Target, a MADF domain-containing protein from Myrmicinae: MSSCKQKEKQKWTKEAILCLIEAYKEEPCLYAVNTPNYHNKHLRSEALKRVCAAVSMYRPETVESECTAKFHNLRNQFNIENKKINSSIKSGIGTNDVSMKI

Starting design, an 81-residue minibinder: GPPERYALIDDPEDNAFILLSDRGGIQLFIDRNTRIAELADGTTVDLKDPSEAAERLVALLRRSGLSRASDFEPEIRRAAQ

A model of the two together, with the target as the first chain:
């Protein structure tokens, strides 16, 4: 649906971001690339609807593409920054801890 | 077990800074528009004087159990400006 006026972007508050992360964690087909459900367009579409519905409770009028974009950005930044932090030798433990987690 | 993982996330779209933990969630959220920082327990800090804000935030993070809080001080200081 399009509007005659430009929609003002709503802020991603702390609560909305937490809700996004928790809702995504409940939907493995959106991130678990090594599972059959990851390639199922219908299951992924239904999962994303659930994520978007949950987030909309905290950030009204959120669309599915905003949820996908925000989560992927957070996940990507998390993996980049965690590698930087772990590459400094704070504990002197482990050499190849580059695995990605959600 | 494996050590807790952290990330310092700069969110320019919402003019915000996030310290995110893989186990504890959002440890620190700085809203640069309102000049308010929020900690995981809901404690808020007014950032009107940024020269003292970083030290106060690091101290609060350490009290909440984040032993590595001092490692993040330079980034927190930049975010609070």
């Amino acid at each position: 649906m399009s509007s005659c006026k430009q929609k003002e972007k709503q802020k991603w508050t702390k609560e909305a971001i937490l809700c996004l992360i928790e809702a995504y964690k409940e939907e493995p087909c959106l991130y678990a690339v090594n599972t059959p459900n990851y390639h199922n367009k219908h299951l992924r579409s239904e999962a994303l609807k659930r994520v978007c519905a949950a987030v909309s409770m905290y950030r009204p009028e959120t669309v599915e593409s905003e949820c996908t974009a925000k989560f992927h950005n957070l996940r990507n930044q998390f993996n980049i920054e965690n590698k930087k932090i772990n590459s400094s030798i704070k504990s002197g433990i482990g050499t190849n801890d580059v695995s990605m987690k959600i | 077990g494996p050590p807790e993982r952290y990330a310092l996330i700069d969110d320019p779209e919402d003019n915000a800074f996030i310290l995110l933990s893989d186990r504890g969630g959002i440890q620190l959220f700085i809203d640069r528009n309102t000049r308010i920082a929020e900690l995981a327990d809901g404690t808020t800090v007014d950032l009107k004087d940024p020269s003292e804000a970083a030290e106060r935030l690091v101290a609060l993070l350490r009290r909440s159990g984040l032993s590595r809080a001092s490692d993040f001080e330079p980034e927190i200081r930049r975010a609070a400006q």

The site comprised target loop residues K11 and W12 and two helical stretches, K14 to K25 and K70 to I89, where lysines bordered nonpolar residues such as I17, L18, L74 and F78. All structures and outcomes were computed rather than measured, each effect coming from a comparison of predicted interfaces. Every mutant was made from, and ranked against, the template: the best design so far, initially the starting one.

## Mutant 1

A7→L + E38→W ranked far worse. Binder A7 had rested against target F78, and binder E38 against target K14, near the like-charged E15. The mutant could not be placed reliably. Both substitutions added bulk, so crowding at either strand position was plausible.

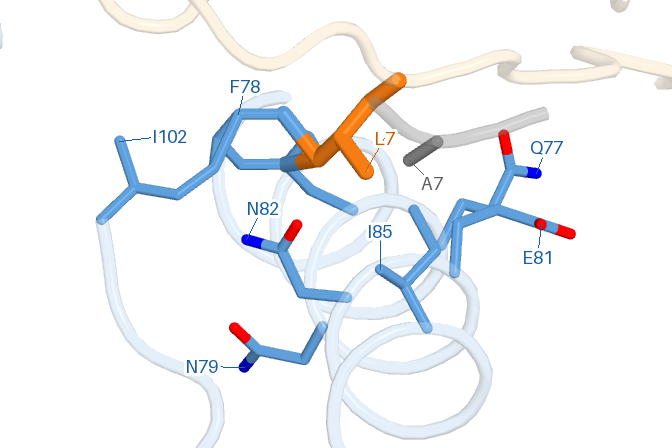
A7→L near target F78, E81 and N82, with the old side chain in gray, the new one in orange and target residues in blue. Here and below, any dashes link polar atoms that lie close in one sampled model; the text counts only contacts that most of the models share.

## Mutant 2

With R5→N + I9→N, predicted affinity fell sharply. Binder R5 had lain against target F78, and binder I9 against target L74 and Q77. No dependable binding mode remained, perhaps because short, polar asparagines covered this largely nonpolar patch poorly.

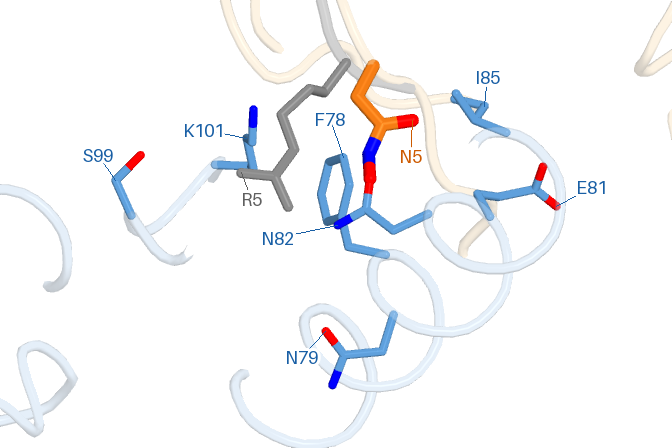
R5→N near target F78, N79 and N82.

## Mutant 3

F29→L + E38→N was predicted to impair binding severely. Both original binder side chains had contacted target K14. Removing an aromatic ring and a negative charge from around that lysine may have left it poorly held, although the model was too uncertain to show new contacts.

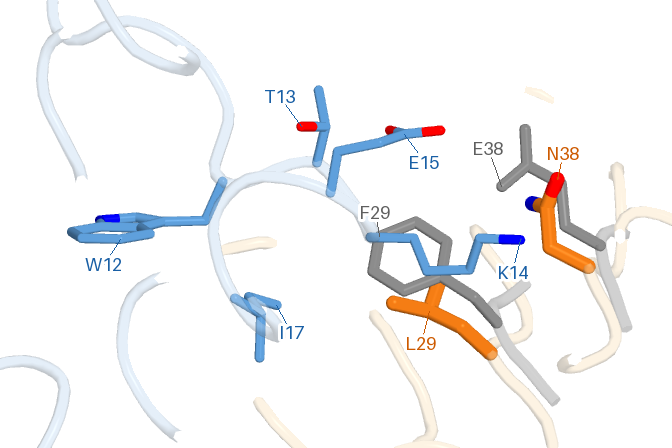
F29→L + E38→N near target T13, K14 and E15.

## Mutant 4

Computed binding went down steeply for R5→E + D31→L. The pair reversed a charge beside target F78 and removed the carboxylate that had formed a salt bridge with target K11. No trustworthy complex emerged, and either change could have been responsible.

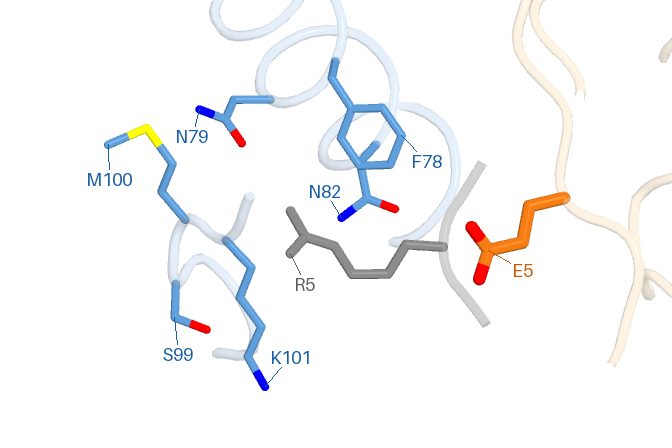
R5→E, superimposed on the template's pose, near target F78 and N82.

## Mutant 5

The modelled interface deteriorated greatly with D14→H + I26→E. Binder D14 had touched target W12 and paired with target K70, while binder I26 had nestled against target K14, I17 and L18. The mutant's placement was unresolved; a lost ion pair and a charge facing nonpolar residues were both possible causes.

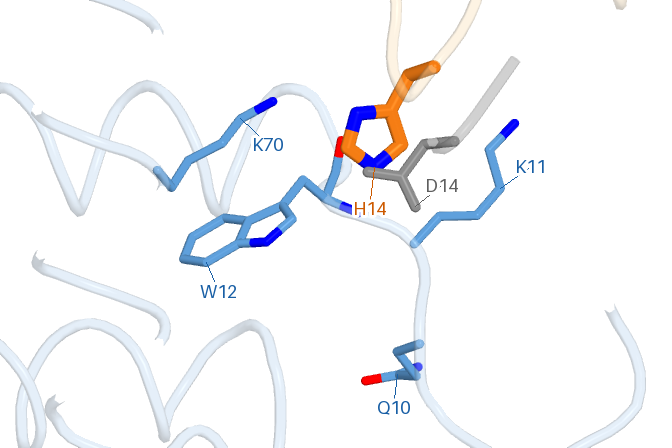
D14→H near target K11, W12 and K70.

## Mutant 6

I26→W + D31→W + L39→W ranked much worse. In the template, binder I26 had covered target I17 and L18, D31 had paired with target K11, and the L39 backbone had hydrogen-bonded to target K14. Three tryptophans may have been too bulky here, and no convincing arrangement was found.

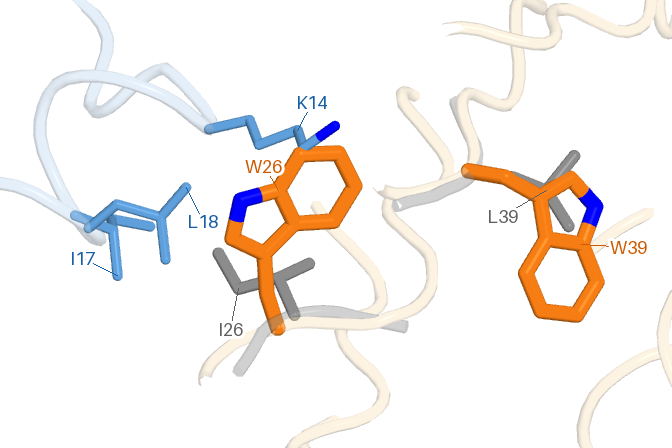
I26→W + L39→W, superimposed on the template's pose, near target K14, I17 and L18.

## Mutant 7

For A7→L + L20→F, predicted affinity fell a long way. Binder A7 and L20 had both met target F78, with L20 also reaching target I21. The mutant had no well-defined position on the target. As in mutant 1, leucine at position 7 may have crowded F78, but it was never tested alone.

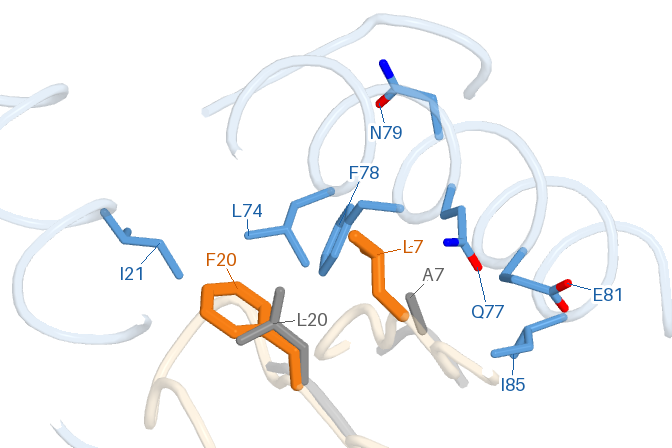
A7→L + L20→F, superimposed on the template's pose, near target I21, L74 and F78.

## Mutant 8

I9→N + D11→Y + D22→I sent computed binding far down. Binder I9 had contacted target L74 and Q77, D11 had formed a salt bridge with target K70, and D22 had lain beside target F78. With no reliable model of the mutant, the cost of losing nonpolar surface at position 9 or charge at 11 could only be surmised.

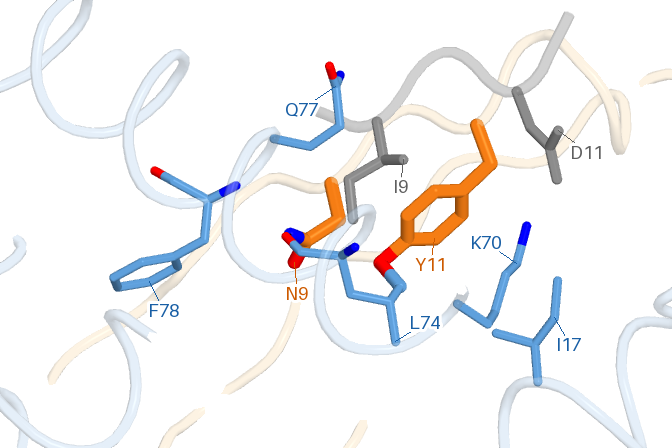
I9→N + D11→Y near target K70, L74 and Q77.

## Mutant 9

With D14→Q + N33→D, the modelled interface improved greatly, and this mutant became the template. Binder Q14 gave up the salt bridge to target K70 but stayed against target W12 and hydrogen-bonded to its backbone. Binder position 33, previously without a steady partner, now paired with target K11. Elsewhere, the binder's R23 backbone bonded to target K25, and its F72 met target I85. An amide can donate a hydrogen bond where a carboxylate cannot, and aspartate complements lysine, so either substitution could have contributed.

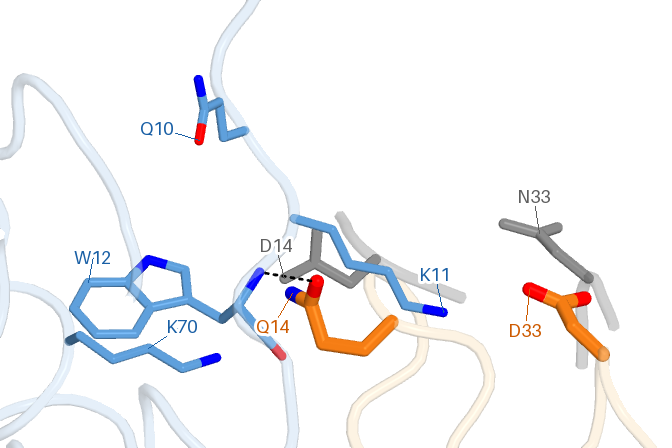
D14→Q + N33→D near target K11, W12 and K70.

## Mutant 10

L8→V + F29→V ranked far worse than the new template. Binder L8 had only grazed target E81, whereas binder F29 had leaned on target K14. The docking became uncertain, as in mutant 3, suggesting without proving that smaller aliphatic residues could not replace the ring at position 29.

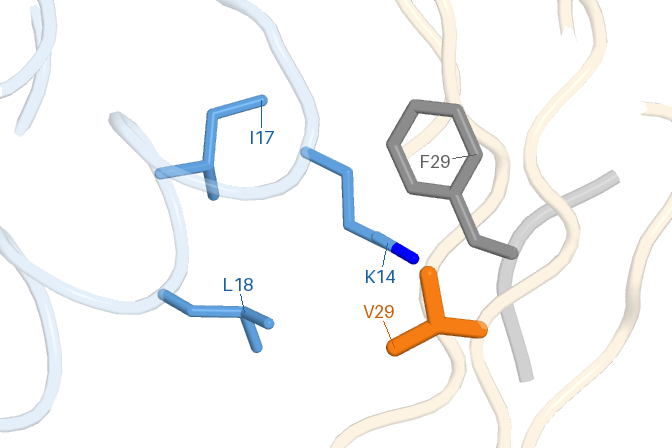
F29→V near target K14, I17 and L18.

## Mutant 11

D10→L + Q14→F was predicted to impair binding strongly. The backbone of binder D10 had hydrogen-bonded to target Q77, which L10 scarcely reached. Binder F14 lay against target T13 instead of W12, with no side-chain donor for the W12 backbone. The binder shifted, and a new salt bridge from its E13 to target K70 apparently did not make up for the lost bonds.

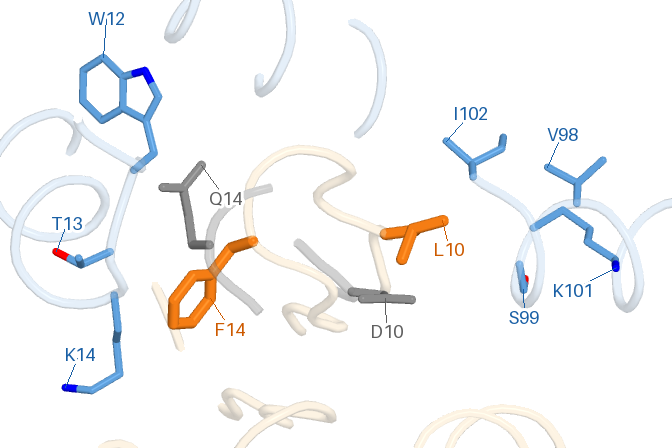
D10→L + Q14→F, with target W12, T13, K101 and I102.

## Mutant 12

Predicted affinity fell markedly with L8→G + E38→L. Binder E38 had by now formed a salt bridge with target K14; L38 lost it and merely brushed target L18 as the binder moved. Binder position 8 remained marginal to target E81, though glycine may have loosened the strand.

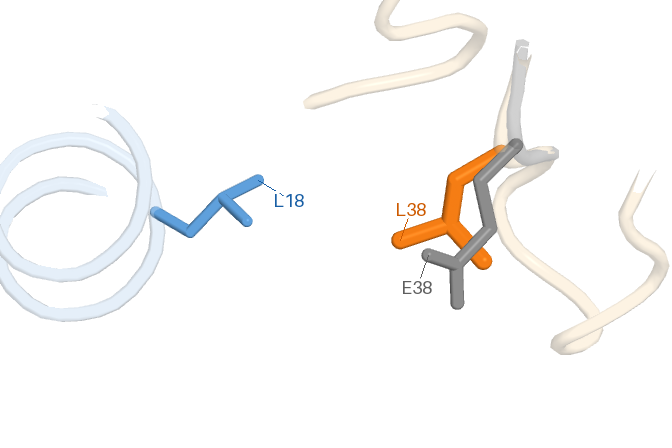
E38→L near target L18, with the template binder superimposed on the new pose.

## Mutant 13

L8→R + F72→W made the modelled interface deteriorate sharply. Binder R8 gained a salt bridge to target E81, and D31 one to target K11, but W72 lost the contact F72 had made with target I85. Binder R5 and I9 also left target F78, and the R23 backbone bond to target K25 disappeared. The added ion pairs seemingly counted for less than these losses.

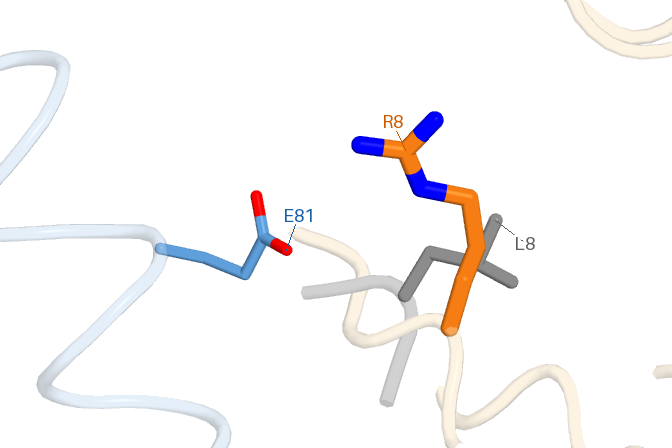
L8→R near target E81.

## Mutant 14

Computed binding went up with L8→F + D22→E + K48→I, and all three were carried forward. The longer binder E22 kept its contact with target F78 and also reached target M100, while binder D31 gained a salt bridge to target K11. Binder F8 only skimmed target E81, as leucine had, and position 48 had no steady target contact before or after. The contacts did not establish which substitution mattered.

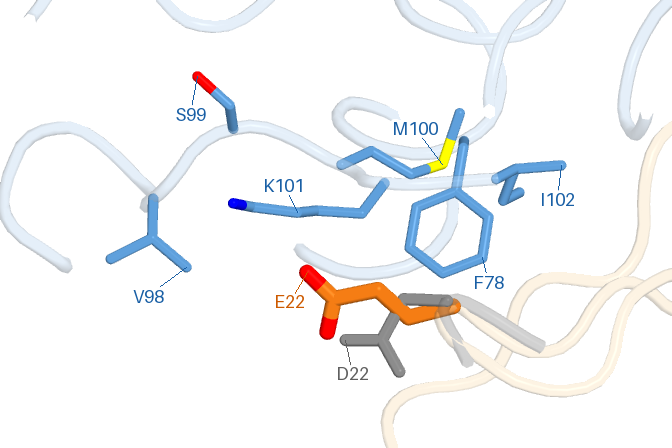
D22→E near target F78, M100 and I102.

## Mutant 15

A7→P + Q14→D + L20→A ranked much worse. Binder A7 had contacted target F78 and E81, L20 had met target F78 and I102, and Q14 had bonded to the backbone of target W12. The mutant could not be docked with confidence. Proline may have distorted the strand, alanine may have left a gap, and aspartate lacked the amide donor.

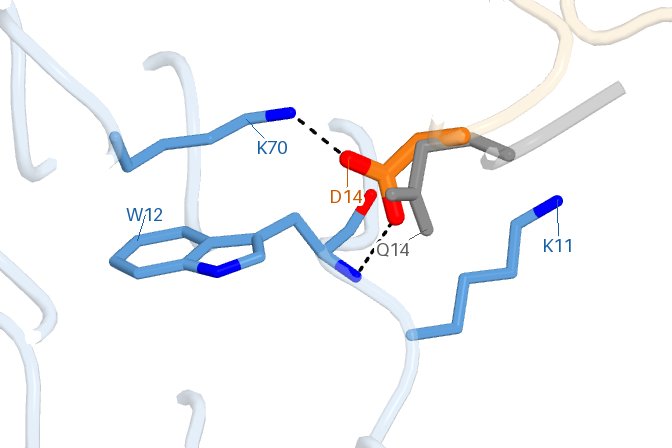
Q14→D near target K11, W12 and K70.

## Mutant 16

With Q14→A + E22→D, predicted affinity rose, and the mutant replaced the template. Binder A14 lost glutamine's hydrogen bond and its contact with target K11, but still touched target W12. The binder shifted, bringing its E13 against W12 with a backbone-to-backbone hydrogen bond, possibly because alanine allowed a closer approach. Binder A7 reached target N82, and binder E38 was no longer close to target E15. The restored D22 kept target F78 but not M100, suggesting that the latter contact was dispensable.

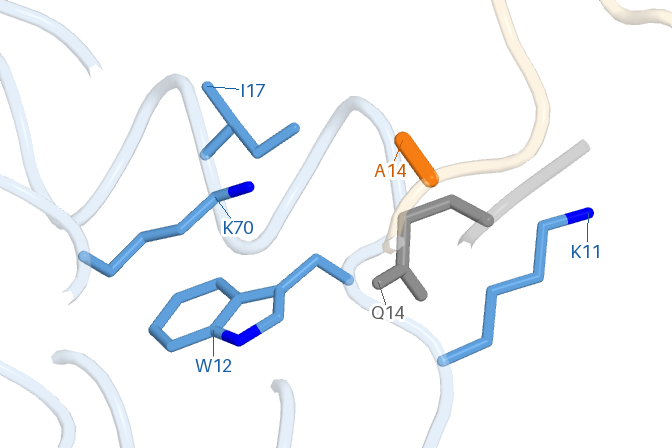
Q14→A near target K11, W12, I17 and K70.

## Final design and target preferences

Mutant 16 was the best of the series and ranked far better than the start, from which it differed by L8→F + D14→A + N33→D + K48→I.

Its sequence: GPPERYAFIDDPEANAFILLSDRGGIQLFIDRDTRIAELADGTTVDLIDPSEAAERLVALLRRSGLSRASDFEPEIRRAAQ

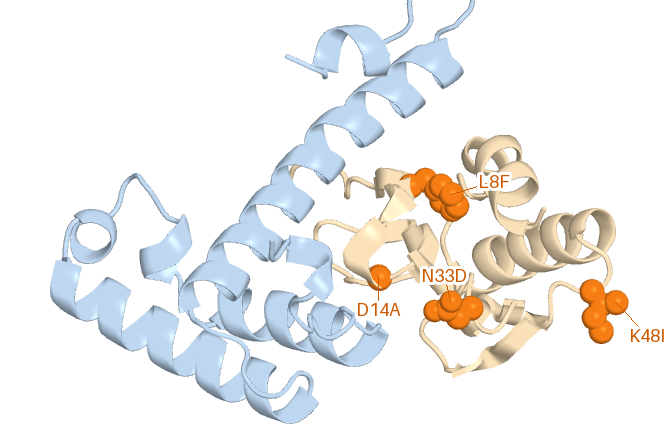
The whole final complex, with the target in pale blue, the binder in pale orange and side chains that differ from the start as orange spheres.

The predictions favored a snug cover for target F78, supplied in the confidently modelled final complex by binder R5, a small A7, aliphatic I9 and L20, and D22. Further nonpolar contacts came from binder I26 on target I17 and L18, and from aromatic F29 and F72 on target K14 and I85, respectively. The target's lysines were matched by acidic binder residues: D31 and D33 for K11, E38 for K14, and D11 and E13 for K70. The binder backbone at Y6, D10, E13 and R23 hydrogen-bonded to target N82, Q77, W12 and K25, respectively, and the better designs placed alanine or glutamine at position 14, beside target W12.

The predictions disfavored extra bulk at binder positions 7, 20 and 26, polar replacements for I9 or I26, a smaller residue at 29, and loss of the acids at 11, 31 or 38. Because every mutant combined substitutions, these preferences remained inferences rather than isolated effects.